Reviewing a minibinder for 14-3-3 zeta/delta

A lone tyrosine stands out in this site on 14-3-3 protein zeta/delta, a largely helical surface where hydrophobic side chains mingle with acidic ones. The binder is a helical miniprotein of 74 residues. Every structure and binding effect described here is computed, and none has been measured.

Target sequence: MDKSQHVQRAKLAEQAERYDDMADSMKKVTELGEELSDEERNLLSVAYKNVVGARRSAWRVVSSIEQKTEGTDKKQMAQEYREKIEAELKAICNDVLHLLDKFLIRSTSPAESQVFYLKMKGDYYRYLAEVATGDEKTNIIQKSQEGYQAAFDISKDNMQPTHPIRLGLALNFSVFYYEILNSPEQACDLAKKAFDDAISELDQLTEDSYKDSTLIMQLLRDNLTLWTSDNQADGDETEEGRQN

Starting binder: SEEELIKKRREKRKKIILEKAEELFPEYPKLMDFFIIIGFRLAKFKVSDEKFERTFKKIIRLMKLTKKDLEANQ

Predicted structure:
Amino acid sequence: MDKSQHVQRAKLAEQAERYDDMADSMKKVTELGEELSDEERNLLSVAYKNVVGARRSAWRVVSSIEQKTEGTDKKQMAQEYREKIEAELKAICNDVLHLLDKFLIRSTSPAESQVFYLKMKGDYYRYLAEVATGDEKTNIIQKSQEGYQAAFDISKDNMQPTHPIRLGLALNFSVFYYEILNSPEQACDLAKKAFDDAISELDQLTEDSYKDSTLIMQLLRDNLTLWTSDNQADGDETEEGRQN
Amino acid sequence: SEEELIKKRREKRKKIILEKAEELFPEYPKLMDFFIIIGFRLAKFKVSDEKFERTFKKIIRLMKLTKKDLEANQ
């Protein structure tokens, strides 16, 4: 089966909301070893975001039930189900991280592609960190931060502050500081700098990208409002920061 | 004083922003709020009146396009 057939199957799976099939198709496209087009890159990202998102959402629900459950037998059942979801989540993240390391992250790629995939590396290590414990968690956090930082340095040198990929990176890196490193001051500083830099150069936005850029700017603003209010305790327990 | 001149400039810019918000987006409160937030943040920057006007005209154009998209989806 050639590349165009896998891409067409991914588009059908997206329309059918069958994201596991969508991710499988785009994994096969990636494994052909050619650099992905912008469309193919977006399809891969959307597919795995949905696949891992379902497990992240399920994990939060079952983990909350486990914490609130009294009685040894019921709590153990919730623990076993949470562990099953964790195993699925880790397998998905490791698949993505393998694709990134083996096929997608290349020093010869355009800067935009390098930023996109290094951000994605940061994202999927962050998802692993959300469920990790002990000494393993420290190593996973370090790898997440390294991915985000590498993407951040490249984006500052090569992309306009209004570029949606640069803004989305700043959004997710700020969420990493807030939720993973428990560093609300650094999270707010990063989000505020990204928001202000984008505003100062809004006259450079094009009609092709303004919707994406303004949406991400709204998400940065929403997180800043949430993180700088006295309502931080409520947000920490029931609502995660907005991310792209 | 220089501080008074800066305050006057900011107040003039905020007045222009609020007047445009009421003119252009009264039926879309979320869009209106975001327009005001962006505009007020721009008004606080130490930029020339020319830079402010150019950037503000771009913001108006972008928010009008967003409004048109919202109307098309109703």

The binder's second helix lies against target Ile199, Met217, Gln218 and Arg221. Its third runs from target Ser200 past Asp203 to that tyrosine, Tyr210, and on to Lys211. Each round makes one or more swaps in the working design, the best so far, and is judged against it.

Round 1 puts methionine in place of binder Phe34, and the calculation disfavors it. The phenylalanine rests on target Met217 and Gln218, whereas the variant cannot be placed with confidence. Methionine is also hydrophobic, but a flexible chain may be a poor substitute for a flat ring.

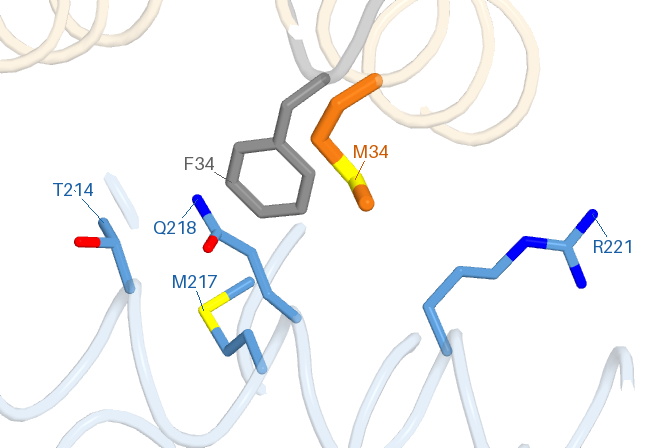
Methionine (orange) in place of Phe34 (gray), with target Thr214, Met217, Gln218 and Arg221 in blue. In every panel, a dashed line is a polar contact in that particular model; only those that persist from model to model count as bonds in the text.

Round 2 puts glutamate in place of both binder Lys58 and Asp69, and predicted affinity falls. Lys58 lies along target Asp203 and Leu205 and hydrogen-bonds to the Leu205 backbone. Asp69 hydrogen-bonds to target Tyr210 and forms a salt bridge with Lys211. No reliable pose emerges. A new acid beside Asp203 could be repelled, but either swap may be responsible.

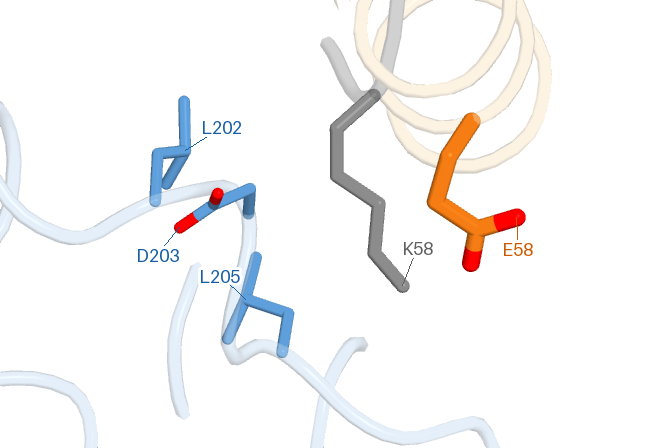
Glutamate in place of Lys58, near target Leu202, Asp203 and Leu205.

Threonine in place of binder Phe45 and tyrosine in place of Lys58, in round 3, are computed to be unfavorable. Phe45, in a loop, covers target Asp196, Ile199 and Ser200. The pair trades that ring for a small side chain and removes a positive charge near Asp203. The resulting pose is uncertain, and the two effects cannot be separated.

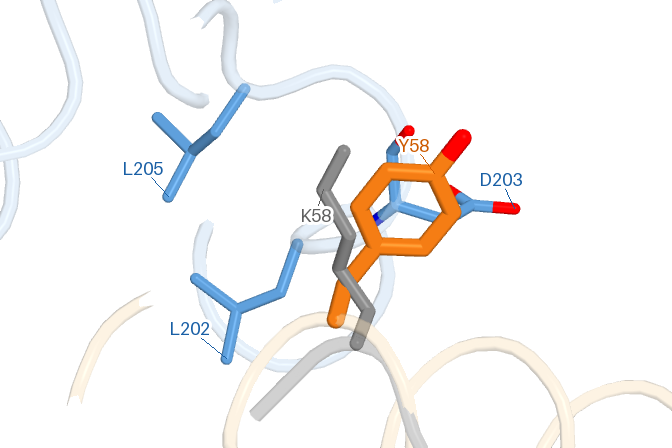
Tyrosine in place of Lys58, near target Leu202, Asp203 and Leu205.

Alanine in place of binder Phe34 is predicted to be harmful in round 4. A methyl group can hardly span target Met217 and Gln218 as the ring does, which may be why the model finds no dependable arrangement.

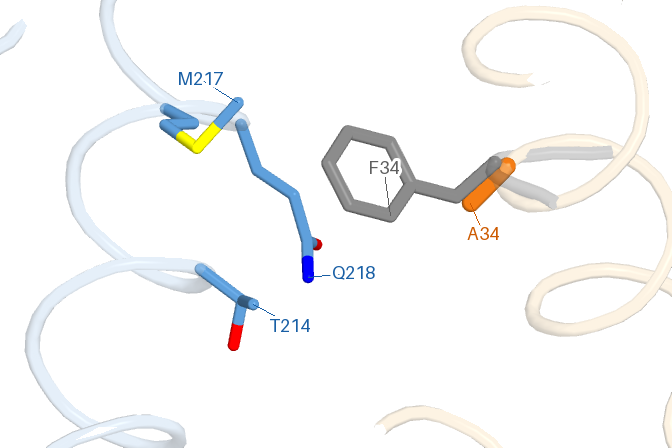
Alanine in place of Phe34, overlaid on the earlier pose, with target Thr214, Met217 and Gln218.

In round 5, arginine in place of binder Phe45 is disfavored by the calculation. A positive charge might seem to suit target Asp196, but no trustworthy pose supports that pairing. With the neighboring residues unchanged, the ring's cover over Ile199 and Ser200 may be worth more.

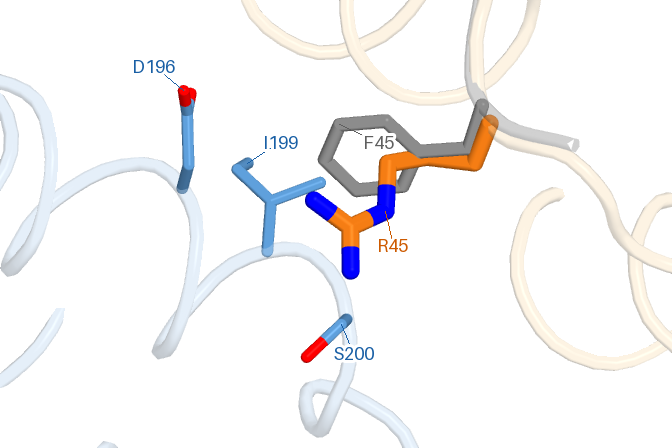
Arginine in place of Phe45, beside target Asp196, Ile199 and Ser200.

With alanine in place of binder Leu42 in round 6, predicted affinity falls. The leucine touches target Ile199, and the variant's placement is unresolved. Shortening the side chain probably leaves a gap in the hydrophobic cluster around that isoleucine.

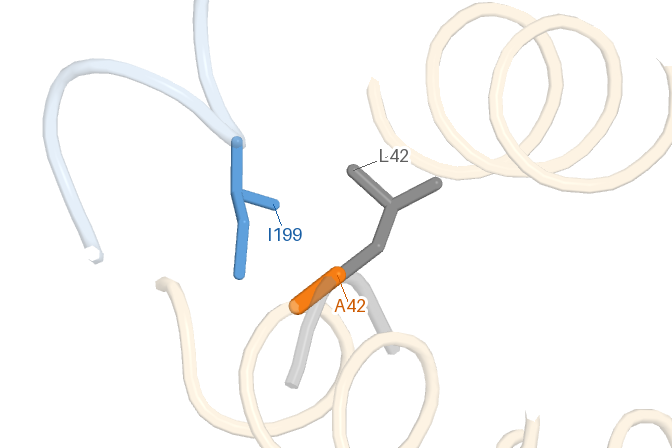
Alanine in place of Leu42, beside target Ile199.

Round 7 tries serine in place of binder Leu65, which is computed to be unfavorable. Leucine leans on target Glu207 and Tyr210, and a small polar residue offers much less surface to the tyrosine ring. That is only a plausible reason, since the variant has no secure pose. The starting sequence remains the working design.

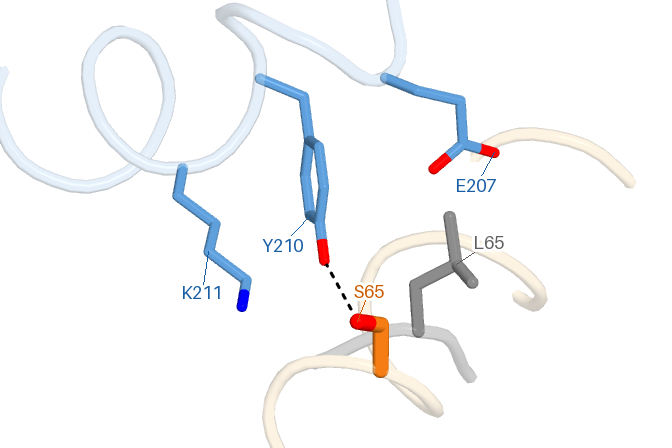
Serine in place of Leu65, near target Glu207, Tyr210 and Lys211.

Round 8 puts tryptophan in place of binder Phe34, and predicted affinity rises. The larger ring keeps target Met217 and Gln218 and also reaches Phe195, although binder Arg41 loses touch with target Ile199. Taken with methionine and alanine, this suggests a patch that rewards a broad aromatic face. Trp34 enters the working design.

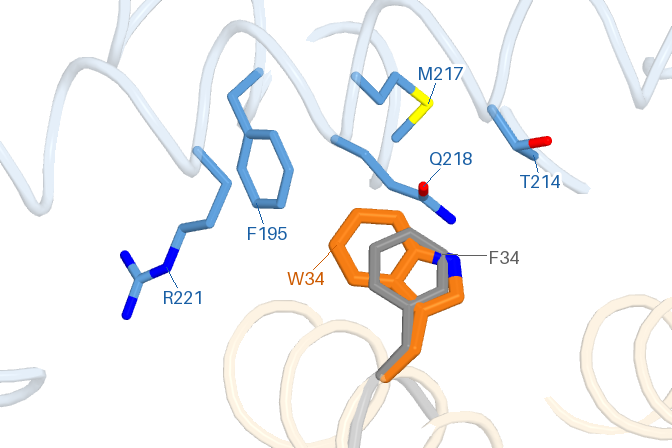
Tryptophan in place of Phe34, the old binder overlaid on the new pose, with target Phe195, Thr214, Met217, Gln218 and Arg221.

Methionine in place of binder Ile38 is favored by the calculation in round 9. Both side chains meet target Ile199, so the contacts do not explain the gain. An unbranched chain may simply settle more easily there. Met38 is carried forward alongside Trp34.

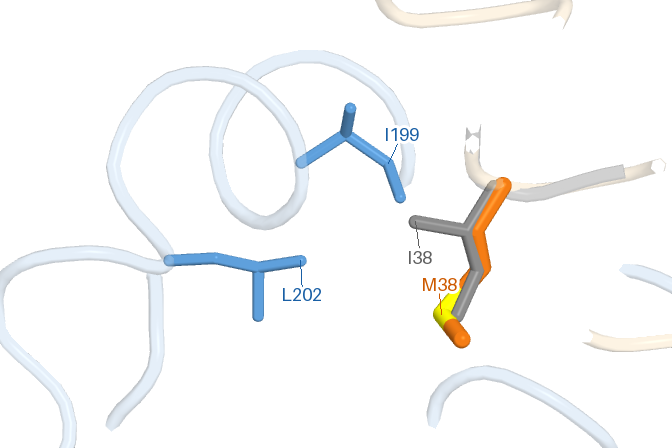
Methionine in place of Ile38, near target Ile199 and Leu202.

Round 10 puts tyrosine in place of both binder Lys51 and Arg54, and predicted affinity falls sharply. Each original residue forms a salt bridge with target Asp203, and Lys51 also hydrogen-bonds to the backbone of Ser200. The variant lacks a credible pose. Neutral rings cannot reproduce that charge pairing, a likely cause, though each swap's share is unknown.

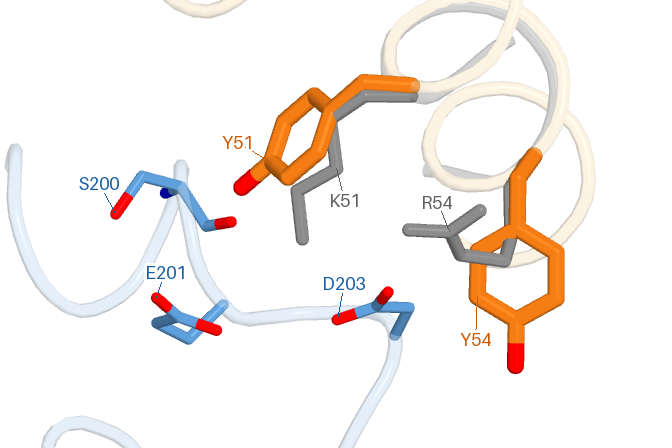
Tyrosines in place of Lys51 and Arg54, overlaid on the earlier pose, with target Ser200, Glu201 and Asp203.

Leucine in place of binder Lys51, alone in round 11, is predicted to be very harmful. Its side chain can neither pair with target Asp203 nor donate a hydrogen bond to Ser200, and the docking becomes uncertain. Arg54 is still present, so it apparently cannot make up for the lysine.

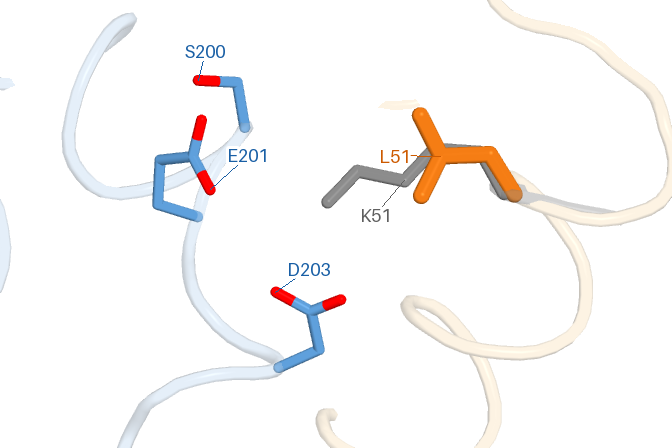
Leucine in place of Lys51, overlaid on the earlier pose, with target Ser200, Glu201 and Asp203.

In round 12, isoleucine in place of binder Leu65 and glutamine in place of Asp69 are strongly disfavored by the calculation. In the working design, Leu65 sits on target Tyr210 and Asp69 pairs with Lys211. The model cannot settle the variant's position. Altered branching, the lost charge or both could account for the result.

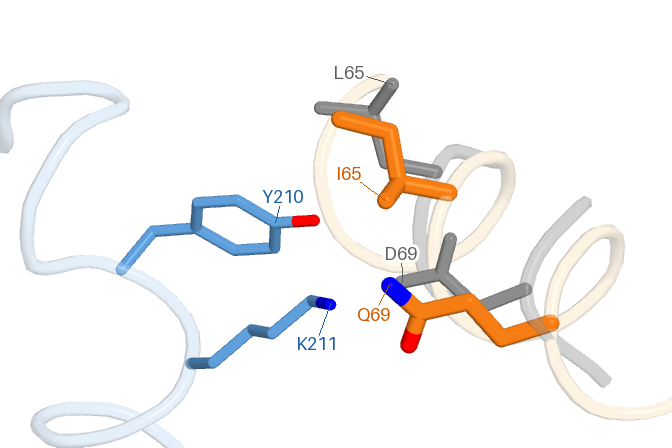
Isoleucine in place of Leu65 and glutamine in place of Asp69, with target Tyr210 and Lys211.

Valine in place of binder Leu42 is computed to be highly unfavorable in round 13. Like alanine, it is shorter than leucine and yields no reliable pose. Hydrophobic character alone seems insufficient, and the side chain probably needs leucine's reach to meet target Ile199.

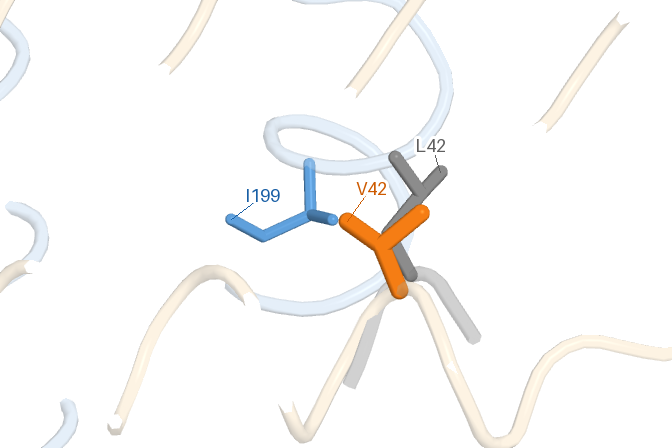
Valine in place of Leu42, beside target Ile199.

Round 14 puts isoleucine in place of binder Trp34, and predicted affinity falls steeply. By now the tryptophan spans target Phe195, Met217, Gln218 and Arg221. The variant's binding mode is unclear, but a compact branched residue is unlikely to cover that area. Every nonaromatic residue tried here has fared worse than the ring it replaced.

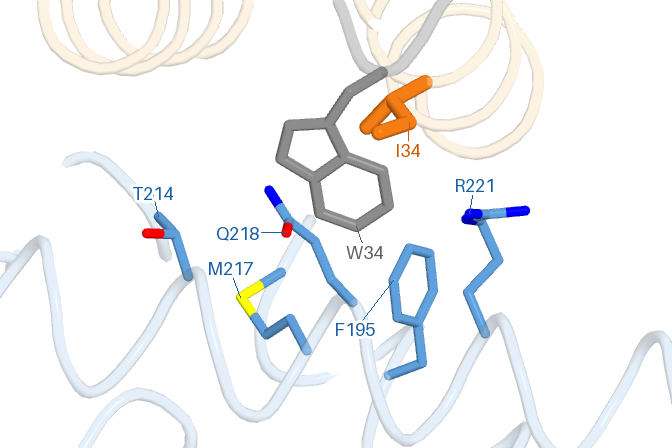
Isoleucine in place of Trp34, with target Phe195, Thr214, Met217, Gln218 and Arg221.

Lysine in place of binder Phe45, in round 15, is predicted to be very harmful. It keeps contact with target Asp196, without a salt bridge, and gives up Ile199 and Ser200. Binder Arg41 also stops lying against Asp196. As with round 5, a positive residue next to Arg41 may crowd or repel it while leaving Ile199 less covered.

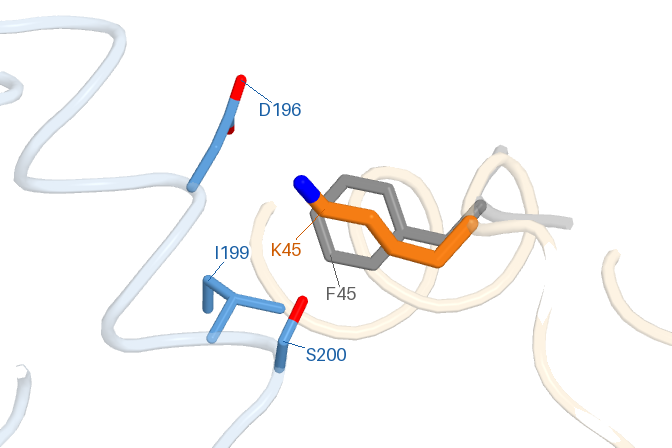
Lysine in place of Phe45, beside target Asp196, Ile199 and Ser200.

The calculation favors isoleucine in place of binder Leu62 in round 16. The new side chain retains target Tyr210 and adds Thr214, while binder Lys58 loses its packing against target Leu205. The two residues are the same size, so the gain probably comes from shape, with branching nearer the backbone suiting this spot. Ile62 joins Trp34 and Met38 in the working design.

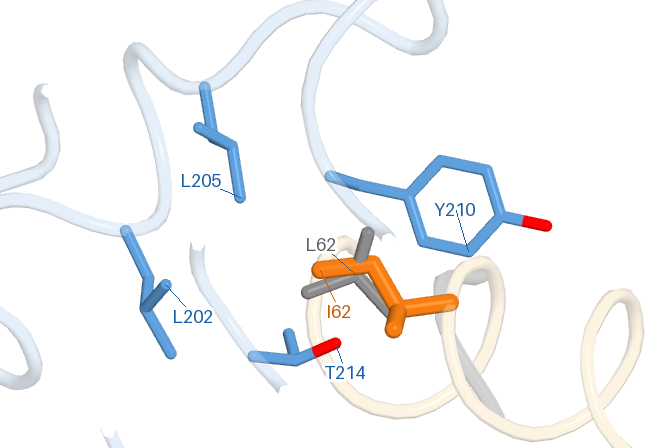
Isoleucine in place of Leu62, with target Leu202, Leu205, Tyr210 and Thr214.

Round 17 tries lysine in place of binder Leu65, which is computed to be unfavorable. Leucine touches target Glu207 and Tyr210. Lysine stays on the tyrosine and forms a salt bridge with Glu207, but binder Arg61 loses its own bridge to that glutamate. The swap seems to exchange one charge pair for another while giving up leucine's hydrophobic fit.

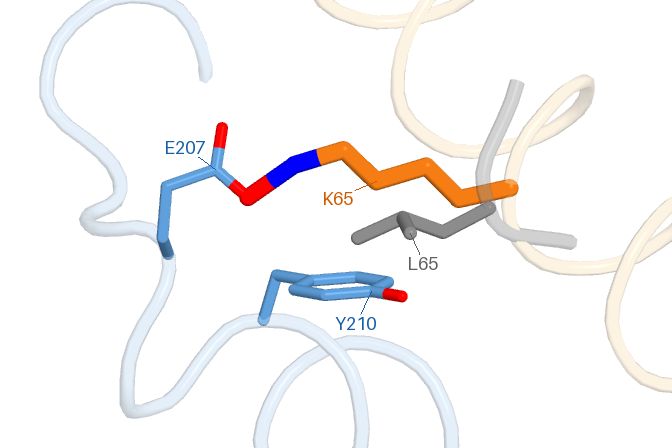
Lysine in place of Leu65, with target Glu207 and Tyr210.

Round 18 combines threonine in place of binder Arg41 with lysine in place of Phe45, and predicted affinity rises. Arg41 lies on target Phe195 and Asp196 and forms a salt bridge with the latter. Threonine gives up the bridge, keeps both neighbors and adds Ile199, and binder Ile37 gains contact with target Phe195. Lys45 only grazes target Asp196, Asp197 and Ser200.

Lys45 alone was strongly disfavored in an earlier working design, so context appears to matter. Threonine may relieve the crowding of positive charges and restore some cover on Ile199. It was never tried alone, however, so the credit belongs to the pair, and both swaps are kept.

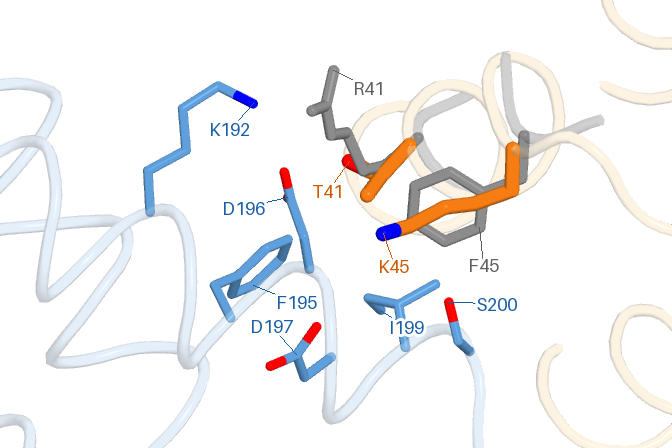
Threonine in place of Arg41 and lysine in place of Phe45, with target Lys192, Phe195, Asp196, Asp197, Ile199 and Ser200.

The best design overall carries Trp34, Met38, Thr41, Lys45 and Ile62. The calculation favors it over the start by a wide margin and models its interface with confidence.

Final binder: SEEELIKKRREKRKKIILEKAEELFPEYPKLMDWFIIMGFTLAKKKVSDEKFERTFKKIIRIMKLTKKDLEANQ

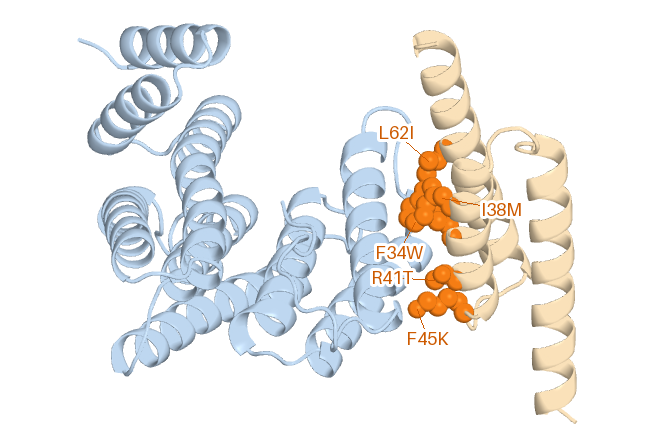
The whole final complex, with the target pale blue, the binder pale orange and the side chains that differ from the start as orange spheres.

For this target, the predictions favor a large aromatic at binder position 34, with tryptophan the best tried, spread over target Phe195, Met217, Gln218 and Arg221. Around target Ile199 they favor methionine at binder 38, leucine at 42, and the pairing of Thr41 with Lys45. Near target Tyr210 they favor binder isoleucine at 62 and leucine at 65.

The acidic stretch between these patches appears to want positive charge, most clearly binder Lys51, which in the final model hydrogen-bonds to target Ser200 and pairs with Glu201 and Asp203. Binder Arg54 pairs with target Asp203, Lys58 bonds to the backbone of target Leu205, and Asp69 pairs with target Lys211. These are sensible to keep, though they were only changed alongside other swaps.

The predictions argue against nonaromatic residues at binder 34, shorter ones at 42, loss of the charge at 51, polar ones at 65, and a positive residue at 45 while Arg41 remains. They also warn against adding a salt bridge to a target residue that the binder already pairs with, since the new bridge may only displace the old.